The target is ribosome maturation factor RimP from Thermoproteaceae, or possibly one domain of it. Its site spans helices, strands and loops, mixing aromatic and charged side chains.

Target sequence: MLLGLCLTRSILDYRPVAFLKSWGPYAKLTAVSGRSMYVRVLEGPCVGVSREVALSLYPYYGWGRMEIEAEFGVEPANPPKAVRAVMRVPFGISEAVVRRQLEGFPLYEGSVALEYLEHVEFGEVVHVEPHPGAVLVHETRLRLVEIPVEDDAVVFRIG

Starting nanobody (VHH) binder: QVQLVESGGGLVQAGGSLRLSCAASGFTKRVWRMEWYRQAPGKEREGVALVERSGHGTRYADSVKGRFTISRDNAKNTVYLQMNSLKPEDTAVYYCNVDVFITATDTEYYWGQGTQVTVSA

Modelled complex:
């Protein structure tokens, strides 16, 4: 299936999301390289993949242009429920804030954007059991490790 | 107002080195990702390297792995691309790109003006 970017111009651009009319609630997307990932299937302004999915499966492709498409294998999936997850989050971000935004999404290790008090803060998914791609659910044992707010080593200091 | 300024391009012989810089100003602390792209004459723009905010998320195109290194200096708000063992096929205009959150429901993508790299045989 040929898919391009579907940009919402929101935090969803940086979630593991595909905007498809069926296949849901989850799908497995496969690049021609054999790279694959679980994604949450949502309705969006167009048919396509989030920027995060595009760069994860085709990291060296010319995604700087909106009209570019790539080949994706698409199949319905039932990713495992995460048993446990560990995240680093800025001071002041509670488990309730994280769950409100990330429940129902597959978790992948690395940086994660979180909405907090009408702005965006950056955390990190450190560990996911049984493996990356498991979905955060209510039953998941979530452990949060606090990091300093506005840490220069984690956030670009611009301007 | 957001501004990106690339520098460090030029003419170099094959096997040589260059260091590109992308200095950013006018941004808040909402920078998600910074990337280098390149575009050769008559070709599509392609991704070269990226760094995520943590610095642990560096990625490289296969054609540049082992030769190019992306890094940053947070004190100077600058991202670097160290290009070693340059080849004629690396000849291109190199662009800096930044993903920025204005809010959780409003994101923007900024491009620099580009800097020319020319590698002679």
């Amino acid at each position: 299936m040929l898919l391009g970017l579907c940009l919402t111009r929101s935090i969803l651009d940086y979630r593991p999301v595909a905007f498809l009319k069926s296949w849901g609630p989850y799908a497995k997307l496969t690049a021609v390289s054999g790279r694959s990932m679980y994604v949450r299937v949502l309705e969006g302004p167009c048919v396509g993949v989030s920027r995060e999915v595009a760069l994860s499966l085709y990291p060296y492709y010319g995604w700087g242009r909106m009209e570019i498409e790539a080949e994706f294998g698409v199949e319905p999936a039932n990713p495992p429920k995460a048993v446990r997850a560990v995240m680093r989050v800025p001071f002041g971000i509670s488990e309730a804030v994280v769950r409100r935004q990330l429940e129902g999404f597959p978790l992948y290790e690395g940086s994660v954007a979180l909405e907090y008090l009408e702005h965006v803060e950056f955390g990190e998914v450190v560990h996911v059991e049984p493996h990356p791609g498991a979905v955060l659910v209510h039953e998941t044992r979530l452990r949060l490790v606090e990091i300093p707010v506005e840490d220069d080593a984690v956030v670009f200091r611009i301007g | 107002q957001v501004q990106l300024v690339e520098s460090g391009g030029g003419l170099v012989q094959a096997g040589g080195s260059l260091r590109l810089s992308c200095a950013a100003s006018g941004f808040t602390k909402r920078v998600w990702r910074m990337e280098w792209y390149r575009q050769a004459p008559g070709k599509e723009r392609e991704g070269v390297a990226l760094v995520e905010r943590s610095g642990h998320g560096t990625r490289y195109a296969d054609s540049v792995k082992g030769r190019f290194t992306i890094s940053r200096d947070n004190a100077k708000n600058t991202v670097y691309l160290q290009m070693n063992s340059l080849k004629p096929e690396d000849t291109a205009v190199y662009y800096c790109n930044v993903d920025v959150f204005i809010t959780a429901t409003d994101t923007e993508y900024y491009w620099g003006q580009g800097t020319q790299v020319t590698v002679s045989a």

Residues are numbered sequentially along each chain, without antibody conventions. All structures and binding effects are computed rather than measured, and may be mistaken. Each trial modifies the incumbent, the best design so far.

Applied to the starting binder, K29F/D99E/T107W is predicted to be highly detrimental to binding. In the incumbent's CDR3, Asp99 forms a salt bridge with target Arg51, and Thr107 lies against target Arg9, Ser10 and Tyr14. Larger side chains may not fit there, but the variant cannot be placed reliably enough to tell.

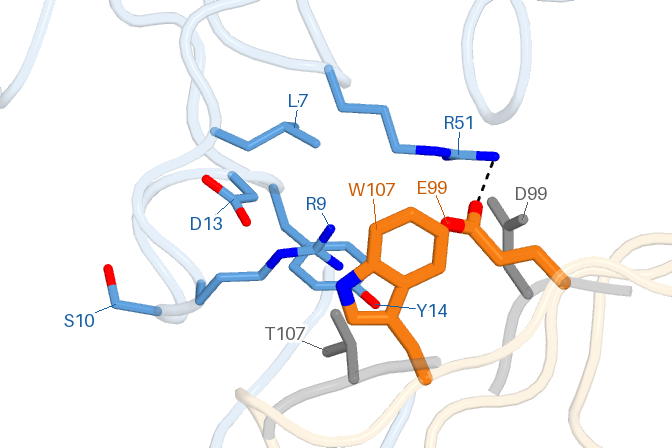
T107W and D99E are shown with target Arg9, Tyr14 and Arg51, with old side chains gray, new ones orange and target residues blue. These views use one predicted model apiece and draw its polar contacts as dashes; only those that persist from model to model count as bonds in the text.

Once K29F/T105D/D106Y is introduced, the binder is expected to bind more loosely. Its Lys29 in CDR1 and Thr105 in CDR3 originally only graze the target, while Asp106 makes a backbone hydrogen bond with target Arg9. With no dependable model of the new complex, the cause remains open.

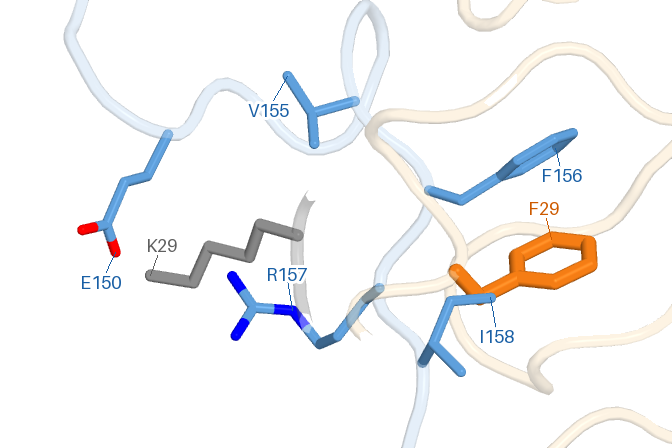
K29F is shown near target Glu150 and Phe156, with the variant laid onto the earlier design's pose.

Grafting V51F/D99N/F101D onto the incumbent greatly loosens its predicted grip. The variant has no settled placement, but chemistry suggests two costs. Binder Asn99 lacks the charge that paired with target Arg51, and Asp101 brings a charge where phenylalanine nestled among target Ile11, Tyr14, Ala113, Val120 and Phe122, a largely hydrophobic patch.

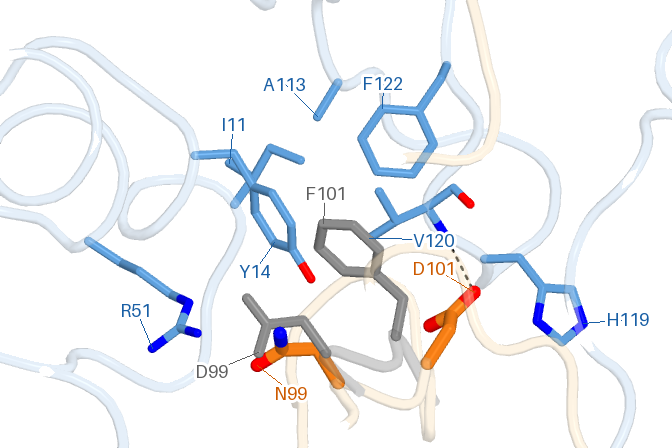
F101D and D99N are shown with target Tyr14, Arg51, Val120 and Phe122.

Carrying D99E/Y109N, the design is predicted to be a weaker binder than the incumbent. Tyr109 in CDR3 rests on target Leu7, Arg9 and Arg51 and hydrogen-bonds to Asp13 and Tyr14. Asparagine is probably too short to span them, although the variant's position is uncertain and D99E may contribute.

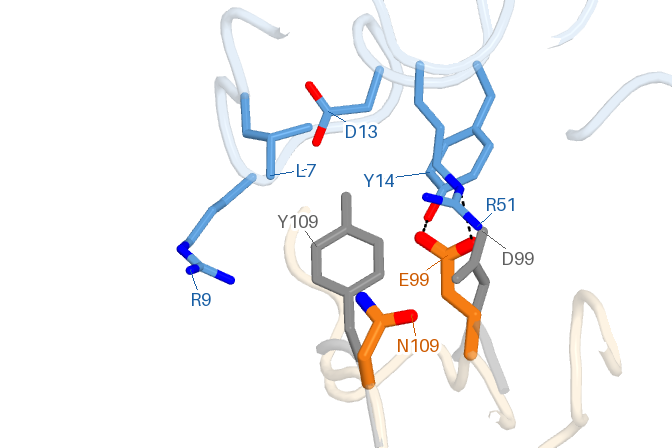
Y109N and D99E appear beside target Asp13, Tyr14 and Arg51.

Applied to this binder, F101Y/T107Y is predicted to be very harmful to binding. No trustworthy complex emerges. A hydroxyl at binder position 101 may be costly to bury in the hydrophobic patch, and a ring at 107 may again crowd the target.

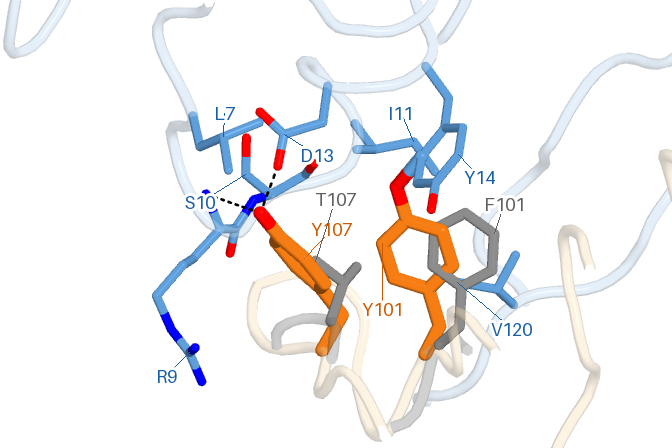
T107Y and F101Y appear beside target Arg9, Ile11, Tyr14 and Val120.

Once F101M/T103S/T107V is introduced, the binder is expected to bind more tightly, and it becomes the incumbent. Its flexible Met101 retains contact with target Tyr14, Ala113 and Val120, while Ser103 stays peripheral. Binder Val107 preserves threonine's shape and contacts but replaces a hydroxyl with a methyl, which may suit burial better. Binder Arg30 also trades a hydrogen bond for a salt bridge to target Asp152, so the gain has several possible sources.

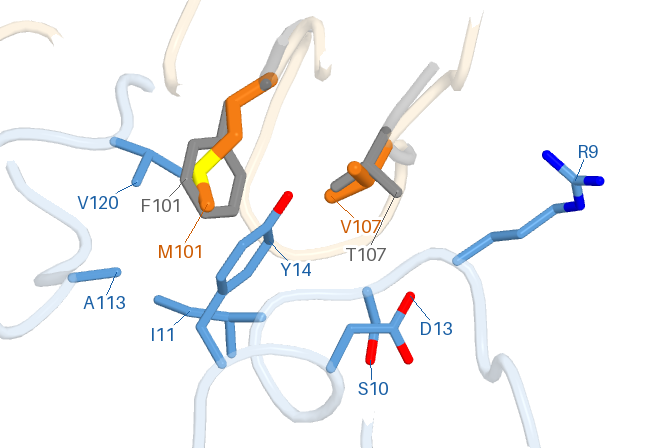
F101M and T107V are drawn with target Arg9, Tyr14, Ala113 and Val120.

Grafting S103V/Y109N onto the new incumbent loosens its modelled grip. Binder Val103 remains marginal, whereas Asn109 gives up tyrosine's packing and its hydrogen bonds to target Asp13 and Arg65, merely brushing Arg51. Losing the tyrosine is the likelier cause.

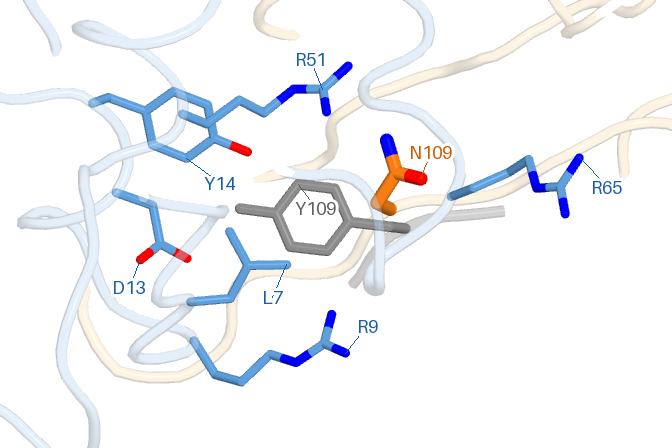
Y109N is drawn with target Leu7, Asp13, Arg51 and Arg65.

Carrying R53I/M101V/A104H, the design is computed to be a weaker binder. In CDR2, Ile53 still meets target Phe122 but loses arginine's salt bridge to Glu150 and hydrogen bond to Asp151. The binder's shorter Val101 no longer reaches target Ala113. These losses apparently outweigh a new hydrogen bond from binder His104 to target Glu115.

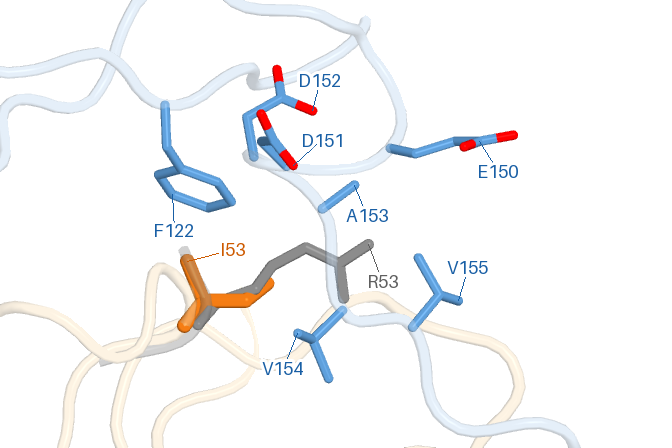
R53I is shown with target Phe122, Glu150, Asp151 and Val154.

Applied to the incumbent, R53G/I102L/Y109Q is predicted to be detrimental to binding. Binder position 102 had little contact to lose, but Gly53 forfeits arginine's polar bonds and Gln109 only skims target Arg51 and Gly64. Either loss could explain the decline.

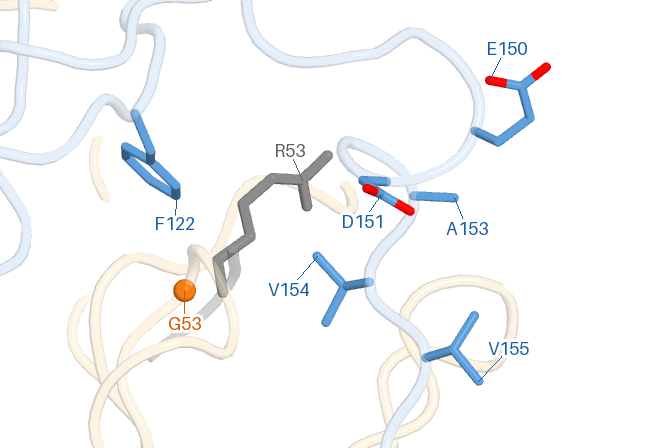
R53G is shown with target Phe122, Glu150 and Asp151.

With F27L/D99I in place, the binder is predicted to bind more tightly, and both substitutions are carried forward. Leu27 in CDR1 sits against target Phe156, as phenylalanine did. Binder Ile99 surrenders the salt bridge to target Arg51 and a hydrogen bond to Tyr14, but offers that ring a nonpolar surface. Binder Tyr37 now hydrogen-bonds to target Arg51, perhaps compensating. Neither substitution is tested alone.

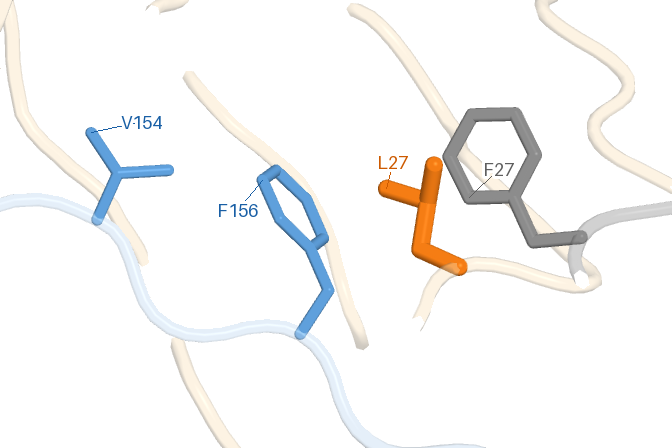
F27L appears beside target Val154 and Phe156.

Grafting N97S/I102V/D106E onto this incumbent weakens its computed hold. In CDR3, the smaller Ser97 and Val102 lose only faint contacts, and Glu106 gains a backbone hydrogen bond with target Arg9. The contacts do not explain this result.

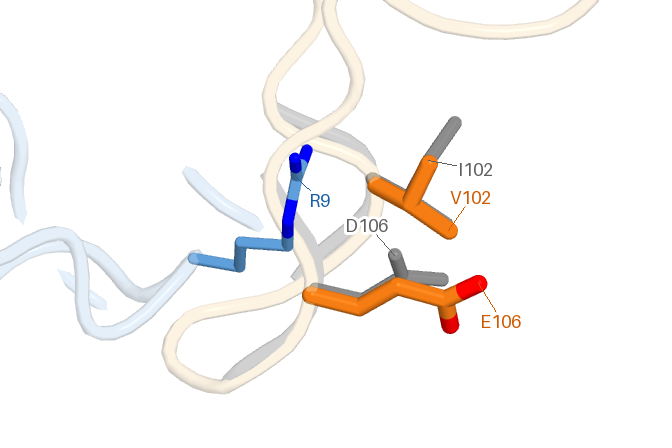
D106E and I102V appear with target Arg9.

Carrying G47A/R53Y/I99L, the design is expected to be a far weaker binder. In the incumbent, framework Gly47 pairs its backbone with target Tyr60. Adding a side chain could disturb this, and leucine at binder position 99 could fit target Tyr14 poorly. No reliable structure separates these possibilities from an effect of R53Y.

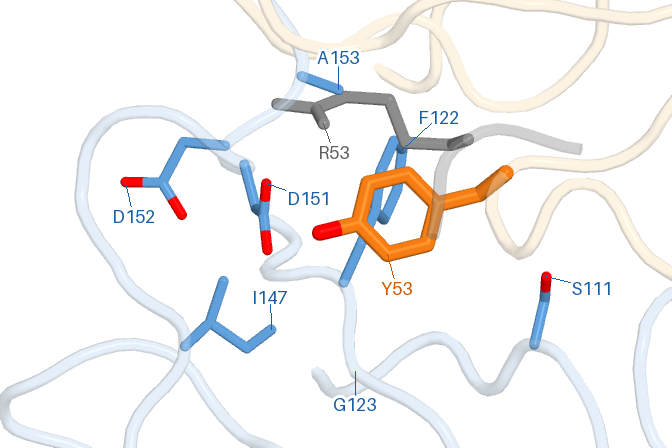
R53Y is drawn with target Ser111, Phe122 and Asp151.

Applied to the incumbent, E52D/R53W/I102T is predicted to be beneficial for binding, and all three substitutions are kept. Binder Trp53 spreads across target Phe122, Gly123 and Ile147 and hydrogen-bonds to Ser111 and the Gly123 backbone. Binder Asp52 keeps a hydrogen bond to target Ser111, while Thr102 hardly engages. The broad indole ring plausibly helps, though its effect is not isolated.

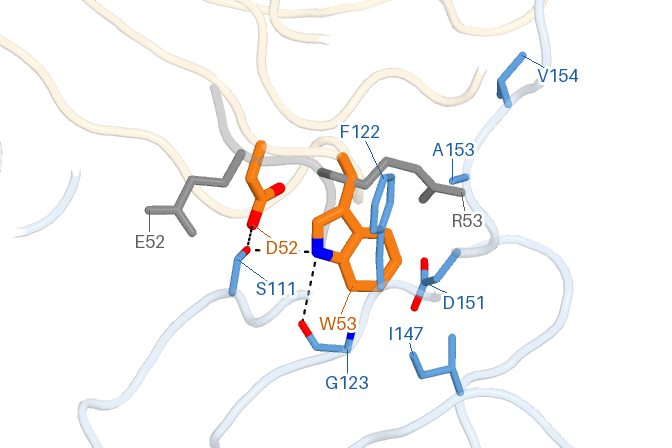
R53W and E52D are drawn with target Ser111, Phe122, Gly123 and Ile147.

Once R30G/W53T is introduced, the binder is predicted to bind about as before, so the incumbent stays. Gly30 in CDR1 loses a salt bridge to target Glu121, and binder Thr53 retains only the contact with target Phe122. Why these losses are tolerated is unclear, but the result cautions against crediting tryptophan alone for the previous gain.

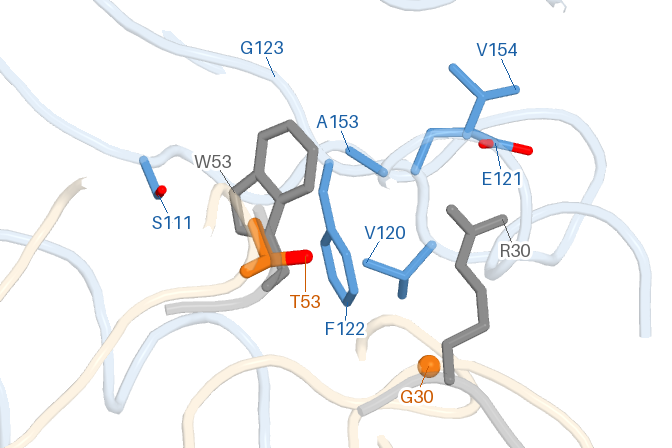
W53T and R30G are shown with target Ser111, Glu121 and Phe122.

Grafting G47S/I99L onto the incumbent sharply loosens its predicted grip. Binder Ser47 touches target Tyr60 but loses the backbone hydrogen bond, Leu99 scarcely reaches target Tyr14, and Tyr109 loses its bond to target Asp13. Both trials containing I99L also replace binder Gly47, so either position could be responsible.

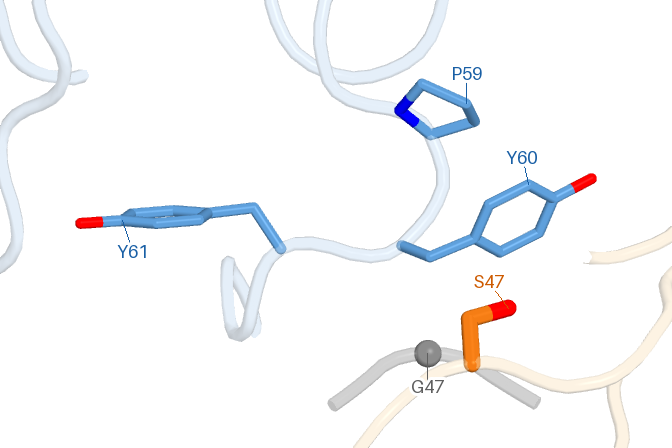
G47S is shown with target Pro59, Tyr60 and Tyr61.

The best design overall carries F27L/E52D/R53W/D99I/F101M/I102T/T103S/T107V and is predicted to bind far better than the starting nanobody, in a confidently modelled complex.

Final sequence: QVQLVESGGGLVQAGGSLRLSCAASGLTKRVWRMEWYRQAPGKEREGVALVDWSGHGTRYADSVKGRFTISRDNAKNTVYLQMNSLKPEDTAVYYCNVIVMTSATDVEYYWGQGTQVTVSA

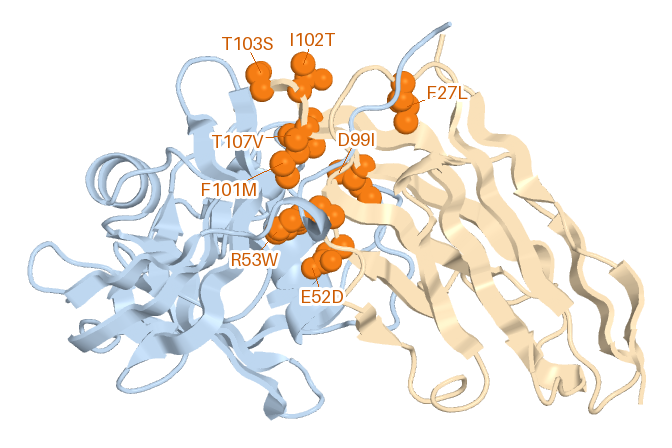
The whole final complex shows the target in pale blue, the binder in pale orange and the substituted side chains as orange spheres.

Against this target, the predictions favor a CDR3 that meets target Tyr14 and its surroundings with well-fitted nonpolar side chains: isoleucine at 99, methionine at 101 and compact valine at 107. Binder Tyr109 adds both packing and hydrogen bonds, and every variant replacing it fares worse. Around this core, binder Leu27 meets target Phe156, Gly47 pairs with the backbone of target Tyr60, and Asp52 and Trp53 engage target Ser111 and Phe122, although tryptophan appears replaceable. Binder Trp32 also packs broadly and Glu35 pairs with target Arg51, but neither is varied.

The predictions disfavor designs with aromatic bulk at binder position 107, aspartate, tyrosine or valine at 101, glutamate, asparagine or leucine at 99, or alanine or serine at 47. Because every substitution is tested alongside others, these preferences remain inferences from combinations.